# Mutations in a minibinder against a cyanophycin synthase-like domain

The target was the cyanophycin synthase-like N-terminal domain-containing protein from unclassified candidate division Zixibacteria.

Target sequence: MDIKEISYGEFPEICGLNKRFKPGGRKLKVVLDVFVPRSKKKINFSLIYRKLLKLLPTLERHKCGENLFNNLRNHKEIPSHKVEQITHIAHLIEHVIIDLQSNVTKLNSCSGITCGYKNPEHRFDLFIECKEEKVGKFSVFFAVDLVKRLLVGKSPSKRDFRLVKLVKYLYRRTSLLGLNQLISLQAKIASDLGWTKRSVVSLLRELENFGLLDSKKALPNLRSL

Starting binder: SLKEITVQEAWDFLDDLQSIFVLPEEQDDSGLLIFRQDYRGYIIYFVIKDGEMRVFIRRKKKS

Modelled complex:
Amino acid sequence: MDIKEISYGEFPEICGLNKRFKPGGRKLKVVLDVFVPRSKKKINFSLIYRKLLKLLPTLERHKCGENLFNNLRNHKEIPSHKVEQITHIAHLIEHVIIDLQSNVTKLNSCSGITCGYKNPEHRFDLFIECKEEKVGKFSVFFAVDLVKRLLVGKSPSKRDFRLVKLVKYLYRRTSLLGLNQLISLQAKIASDLGWTKRSVVSLLRELENFGLLDSKKALPNLRSL
Amino acid sequence: SLKEITVQEAWDFLDDLQSIFVLPEEQDDSGLLIFRQDYRGYIIYFVIKDGEMRVFIRRKKKS
């Protein structure tokens, strides 16, 4: 599964496809190539959904076209046809991105569109509302990485739970600081979260790898630190 | 059998959905884009040409 493009803009040509998209509203466009494993084993989408709910319980509240989460919630089998399976994978990724952004940024709602391609059939465009480009990019990279791991039978790790908790913590302190400034605050962050300073630094560096943090961010006014 | 409706009429017919899935019905070099959405026994076509959107609806024939 490959991210071919991430871009941030208004994309007015597709706004009419989802009534929640406001004119002039900023969105991420994510171009994905989605492939099923070459295994003959069916993908257990209901199990993947239940694993996702452990990390992201608010996924249960999402409303989409009549099929995706209702089918998964009700343990309905997804047809084994390749195009149907990759379509469900692309849809899951969209919803994980929506949920991560909604929880991190405290948006009332975050909405999206999954658009298939006729040729190639494995390509999808995701258009997802996004106010904070870096949070959106983090959400895309994390969602794709997480779903890839779930597709090979893994579960969300303790590190995944800590990473999501850390991002929520940082964003609730108003603006995101740069990596170097956050590392200098590692003792406060560790105390507030009940973690070791070593774990805080390790997770902050991982957020840099996911594109949320960089070393050159200007220092904002701190509210709670 | 196709009936043209306004974008607003299409939105009033559709549920308030956080996420939707659409498939391209037609995609060519002329700049014409046609997206298809199946909903509640209907097929909704979103036809985009030169930055303008026209919407058409028909009842889905049971297969």

Every structure and outcome described here was computed, and none was measured.

## Ser in place of Trp11, Tyr in place of Leu14

The first candidate, with serine in place of the binder's Trp11 and tyrosine in place of Leu14, ranked lower than the start. Both original helix residues had made backbone hydrogen bonds to target Lys19, and the tryptophan had also lain against Gly16 and Lys19. Serine probably could not cover that surface, although no reliable complex was obtained.

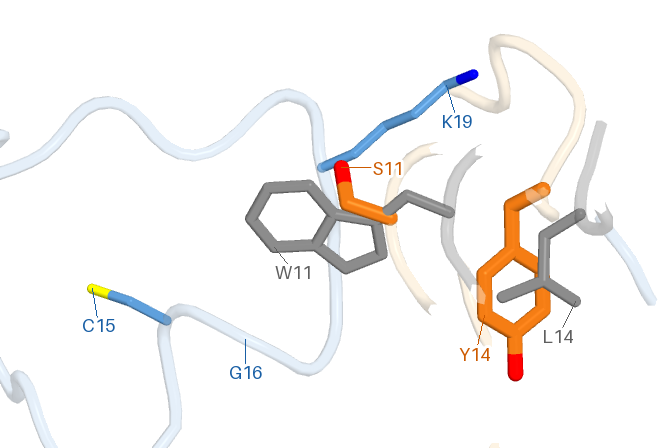
Binder Ser11 and Tyr14 near target Gly16 and Lys19, with old side chains gray, new ones orange and target residues blue. In every panel, a dashed line is a polar contact in that particular model; a bond that most other predictions lack is treated as absent in the text.

## Glu in place of Asp15, Phe in place of Ser19

Predicted affinity was lower with glutamate in place of Asp15 and phenylalanine in place of Ser19. Asp15 had only grazed target Lys19, whereas Ser19, in the binder's first strand, had hydrogen-bonded to target Glu94 and rested against His95. The new pose was uncertain, but a bulky nonpolar ring seemed poorly suited to this polar site.

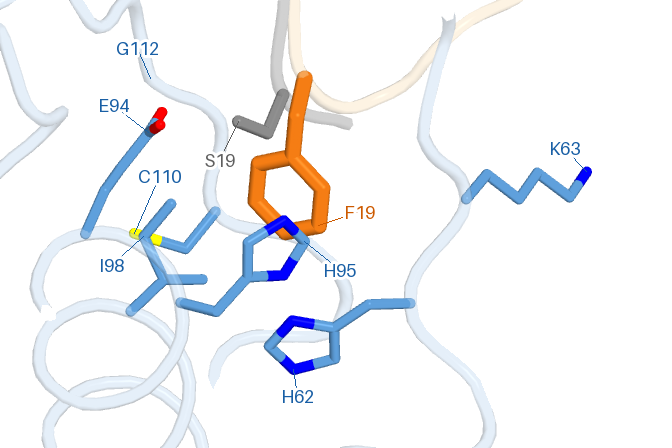
Phenylalanine in place of Ser19, near target Glu94, His95 and Ile98.

## Lys in place of Gln18, Asp in place of Glu25

Lysine in place of Gln18, with aspartate in place of Glu25, was predicted to be harmful. The loop glutamine had hydrogen-bonded to the target backbone at Lys63 and Cys110, while Glu25 scarcely reached target Lys118. Unlike an amide, lysine's side chain cannot accept hydrogen bonds, a possible cause that the uncertain model could not confirm.

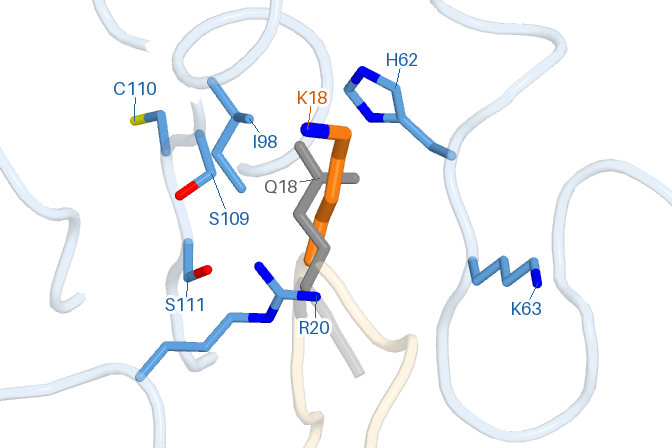
Lysine in place of Gln18, near target His62, Lys63 and Cys110.

## Tyr in place of Phe21, Ala in place of Val22

Tyrosine in place of Phe21 and alanine in place of Val22 left the ranking about unchanged and were not kept. Within the first strand, the ring stayed against target Thr87 and Thr114, exchanging Phe124 for His91. Position 22 lost its contact with target Cys115 and its backbone bond to Gly116. A new hydrogen bond from binder Gln37 to the backbone of target Leu17 may have compensated.

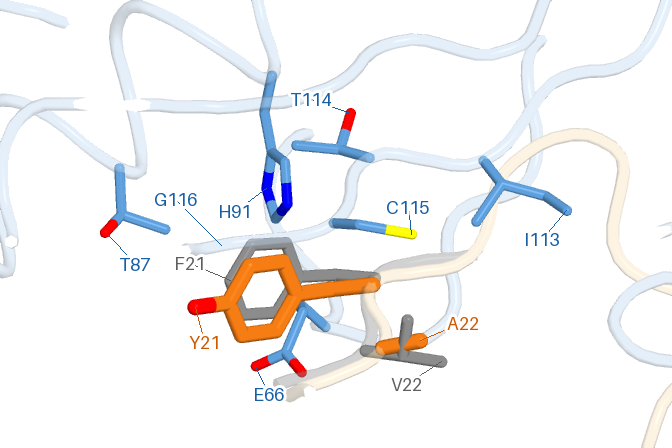
Binder Tyr21 and Ala22 near target Thr87, His91, Thr114 and Cys115.

## Ser in place of Asp16 and Phe21

A candidate with serine in place of both Asp16 and Phe21 ranked lower. Asp16, in a loop, had formed a salt bridge with target Arg20, and Phe21 had covered target Thr87, Thr114 and Phe124. No dependable pose emerged, and losing either the charge or the ring could have been responsible.

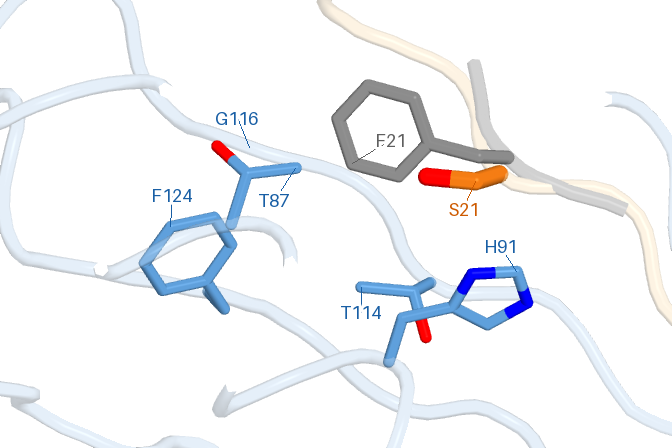
Serine in place of Phe21, near target Thr87, Thr114 and Phe124.

## Pro in place of Asp16, Glu in place of Ile20

Proline in place of Asp16 and glutamate in place of Ile20 were together expected to reduce affinity. Ile20 had touched target Asn18 while its backbone paired with Gly112 and Thr114. The binder could not be placed with confidence, but partly burying a charge along this strand may have compounded the removal of Arg20's salt-bridge partner.

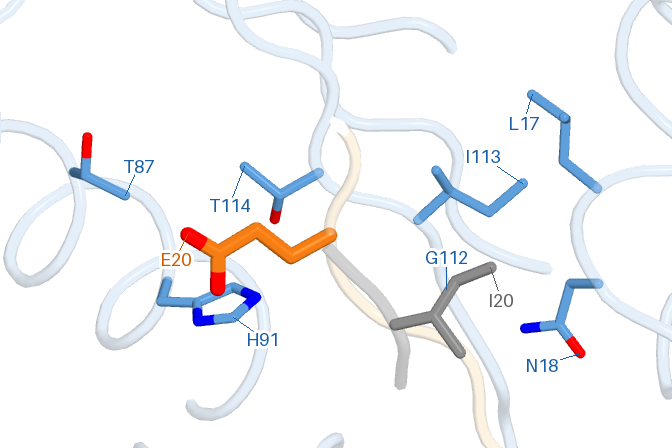
Glutamate in place of Ile20, overlaid on the earlier pose near target Leu17, Asn18 and Ile113.

## Tyr in place of Phe21, Leu in place of Pro24

With tyrosine in place of Phe21 and leucine in place of Pro24, predicted affinity was far higher, and this candidate became the running best. Pro24 had rested on target Gly116 and Tyr117. Leucine kept the Tyr117 contact and formed a backbone hydrogen bond with Gly116. Because proline lacks an amide hydrogen, its replacement plausibly extended the pairing between the strands.

Tyr21 retained target Thr87 and Thr114 and traded Phe124 for Gly116. Binder Leu23 and Phe35 also gained contacts with target Tyr117 and Ile14, respectively. The earlier neutral pair containing Tyr21 pointed toward Leu24 as the larger contributor, though neither mutation was tested alone.

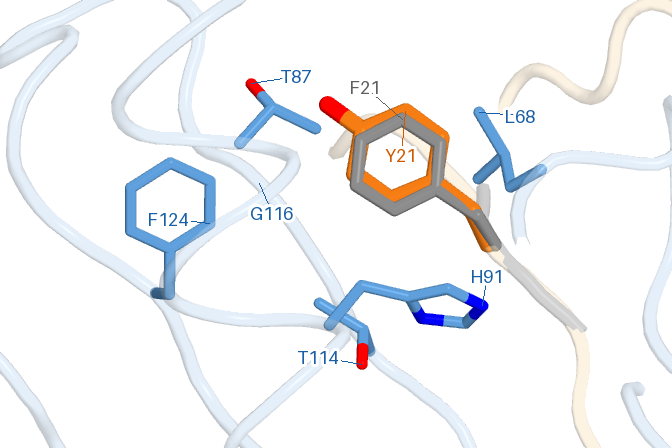
Tyrosine in place of Phe21, near target Thr87, Thr114 and Gly116.

## Tyr in place of Asp16, Asn in place of Arg40

The candidate carrying tyrosine in place of Asp16 and asparagine in place of Arg40 ranked far lower than the running best. The salt bridge to target Arg20 gave way to a backbone hydrogen bond, and packing against Lys19 disappeared. In another loop, Arg40's backbone had bonded to target Glu66, whereas Asn40 made no lasting contact. Both losses may have mattered.

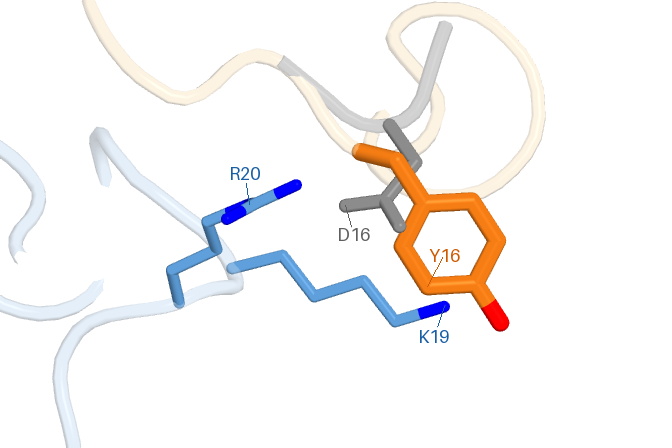
Tyrosine in place of Asp16, beside target Lys19 and Arg20.

## Trp in place of Asp16 and Met53

Tryptophan in place of both Asp16 and Met53 was predicted to be very harmful. Met53, in the fourth strand, had fitted against target Gly16 and Leu17. A rigid indole may have crowded that patch while position 16 lost its charge, but the modelled complex was too uncertain to tell.

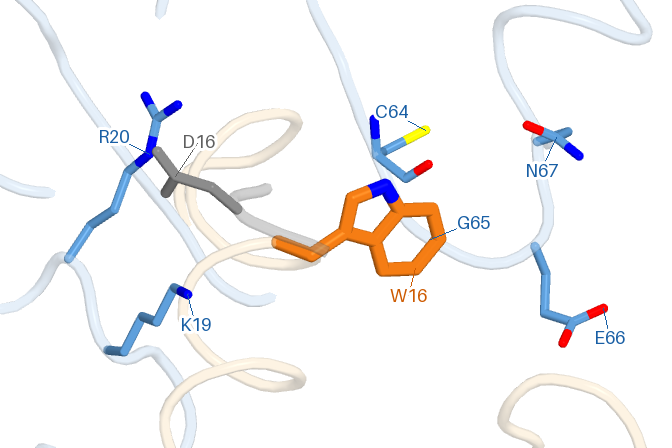
Tryptophan in place of Asp16, overlaid on the earlier pose near target Lys19 and Arg20.

## Trp in place of Asp16, Ile in place of Val22

Predicted affinity was much lower with tryptophan in place of Asp16 and isoleucine in place of Val22. Valine had paired with the target backbone at Thr114 and Gly116 and touched Cys115. Isoleucine usually suits strands too, so the missing aspartate seemed the likelier cause, although there was no trustworthy pose to inspect.

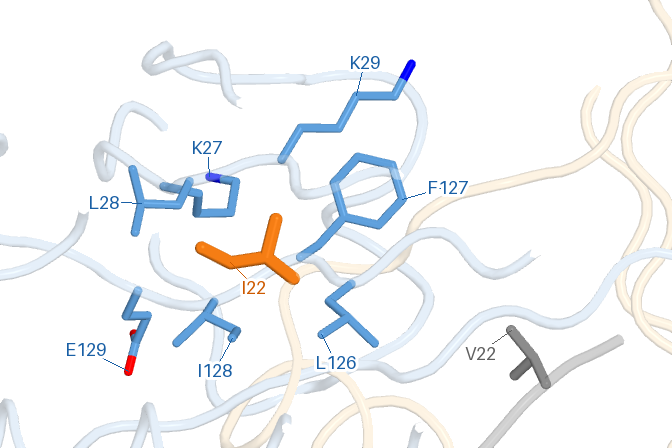
Isoleucine in place of Val22, overlaid on the earlier pose, with target Lys27 to Lys29 and Leu126 to Glu129.

## Ala in place of Leu17, Leu in place of Ile20

Alanine in place of the binder's Leu17 and leucine in place of Ile20 were predicted to be harmless, without displacing the running best. Alanine still reached target Lys63 and Cys64, suggesting that this loop position needed little bulk. Leu20 preserved the backbone pairing and the contacts with target Asn18 and Ile113, but lost target Leu17. Elsewhere, Leu24 gained a backbone bond to target Lys118, and Trp11 lost its backbone bond to target Lys19.

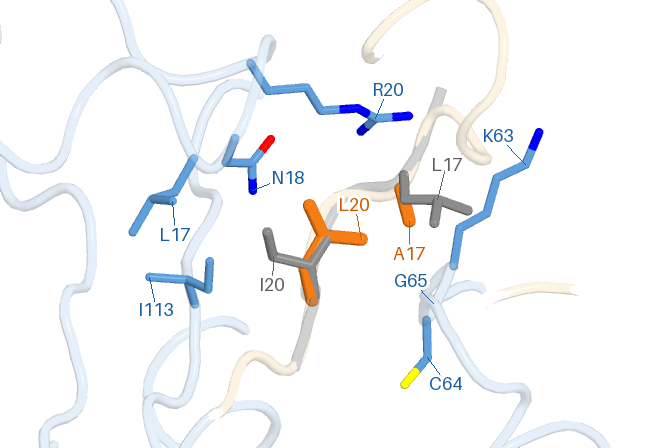
Binder Ala17 and Leu20 near target Asn18, Lys63, Cys64 and Ile113.

## Tyr in place of Asp16, Met in place of Phe35

Tyrosine in place of Asp16, combined with methionine in place of Phe35, was expected to reduce affinity sharply. Tyr16 hydrogen-bonded to target Lys19 and, through its backbone, to Arg20, but offered no salt bridge. In the second strand, Met35 kept target Leu17 and Cys115 but lost Ile14, and Trp11's backbone bond to target Lys19 also disappeared. The new hydrogen bonds apparently could not offset these losses.

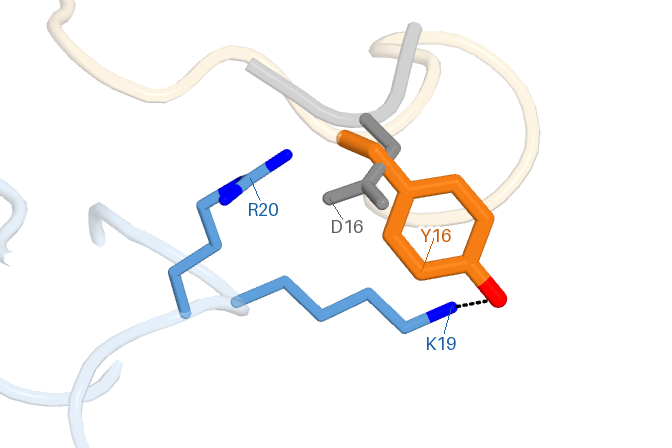
Tyrosine in place of Asp16, with target Lys19 and Arg20.

## Pro in place of Asp16, Asp in place of Tyr39

With proline in place of Asp16 and aspartate in place of Tyr39, the candidate ranked far lower. Tyr39, in the second strand, had only brushed target Glu66. An acid there might have been repelled, while proline could not pair with the charge of target Arg20. Without a reliable complex, both explanations remained tentative.

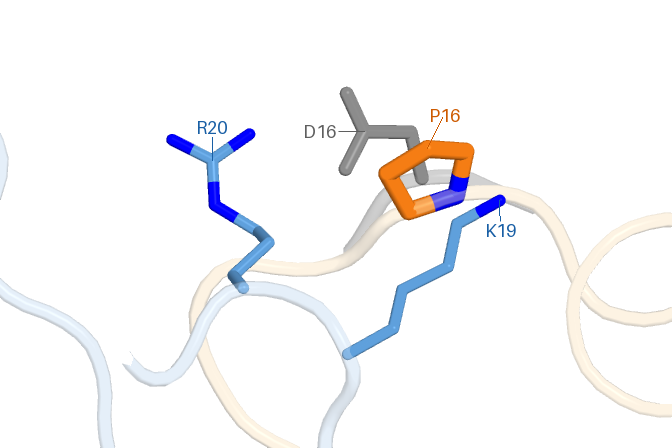
Proline in place of Asp16, beside target Lys19 and Arg20.

## Gly in place of Asp15, Ile in place of Leu23

Glycine in place of Asp15 and isoleucine in place of Leu23 were expected to enhance affinity, and both entered the running best. Their own contacts did not explain why. Position 15 remained marginal to target Lys19, and Ile23 only skimmed target Gly116 and Lys118, where leucine had packed against both and Tyr117.

Elsewhere, binder Gln18, Tyr21 and Tyr39 gained packing with target Lys63, Leu68 and Glu66, respectively, although Trp11 lost its backbone bond to target Lys19. Glycine's flexibility may have let the loop and its neighbors settle more closely.

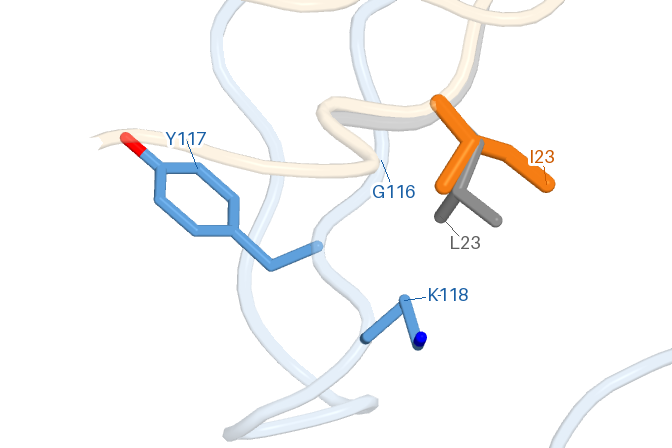
Isoleucine in place of Leu23, near target Gly116, Tyr117 and Lys118.

## Asp in place of Trp11 and Gln18

Aspartate in place of both Trp11 and Gln18 lowered predicted affinity. Asp11 still touched target Lys19 but lost the packing and hydrogen bond at Gly16. Asp18 gained a salt bridge to target Arg20 while giving up His62 and the bond to Cys110. Ser19's hydrogen bond to target His95 and Met53's contact with target Leu17 also vanished. The added charge pair seemingly could not repay what the shorter side chains surrendered.

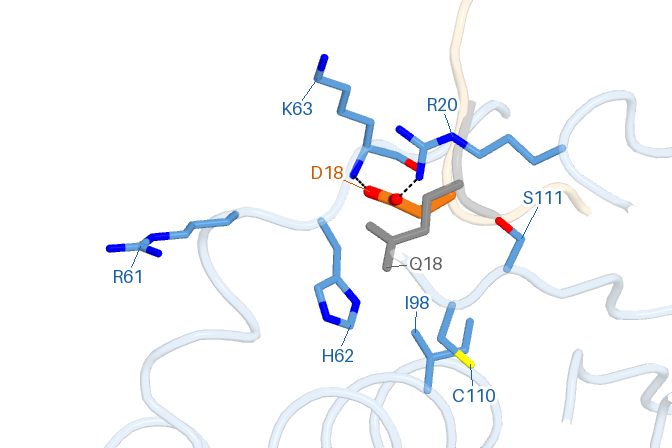
Aspartate in place of Gln18, near target Arg20, His62, Lys63 and Cys110.

## Leu in place of Ile23, His in place of Tyr39

A candidate with leucine in place of Ile23 and histidine in place of Tyr39 ranked about level with the running best, which was retained. Leucine recovered its packing along target Gly116, Tyr117 and Lys118, while position 39 exchanged packing against target Glu66 for a backbone hydrogen bond. This hinted that Gly15 had mattered more than Ile23, though the accompanying histidine prevented a clean comparison.

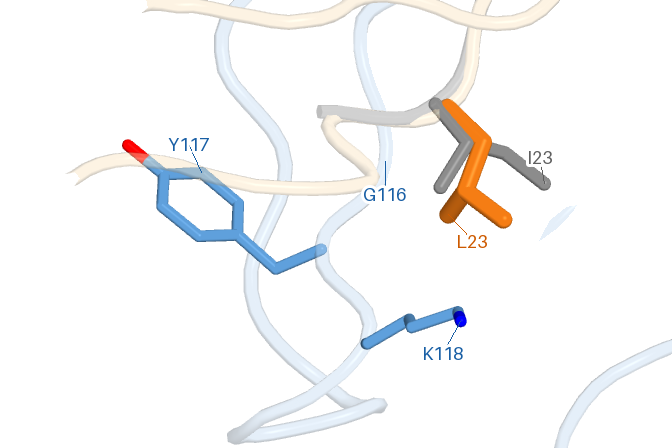
Leucine in place of Ile23, near target Gly116, Tyr117 and Lys118.

## The final design

The best design overall carried glycine in place of Asp15, tyrosine in place of Phe21, isoleucine in place of Leu23 and leucine in place of Pro24. It ranked far higher than the start, and its interface was predicted with confidence.

Final sequence: SLKEITVQEAWDFLGDLQSIYVILEEQDDSGLLIFRQDYRGYIIYFVIKDGEMRVFIRRKKKS

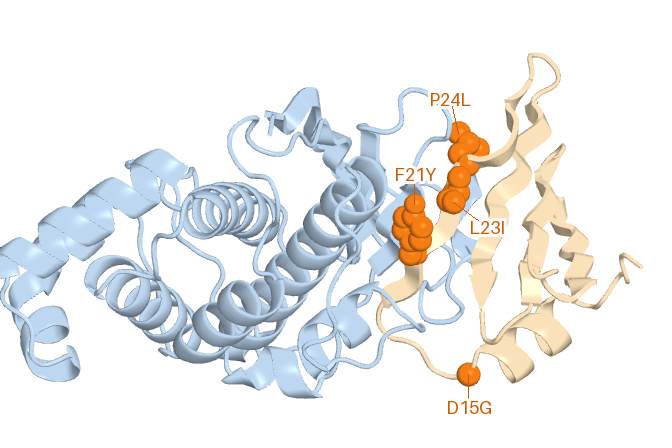
The final complex, with the target pale blue, the binder pale orange and side chains differing from the start as orange spheres.

## What the target wanted from a binder

The predictions favored backbone pairing from binder positions 18 to 24, against target Lys63 and Gly65 and along Gly112 to Gly116. The preferred side chains were an amide at 18, a small hydroxyl at 19, aliphatic groups at 20 and 22, an aromatic ring at 21 and leucine rather than proline at 24. Around this strand, the best candidates kept binder Trp11, Phe35 and Met53 against the target's Ile14 to Lys19 segment, with an acid at 16 facing target Arg20. Glycine at 15 appeared useful, and binder positions 17, 20 and 23 tolerated aliphatic exchanges.

Because mutations came in pairs, individual preferences remained inferences. The predictions disfavored candidates with a bulky ring at 19, a charge at 18 or 20, or a small residue at 11 or 21. Most consistently, they argued against replacing Asp16: every candidate with serine, proline, tyrosine or tryptophan there ranked lower.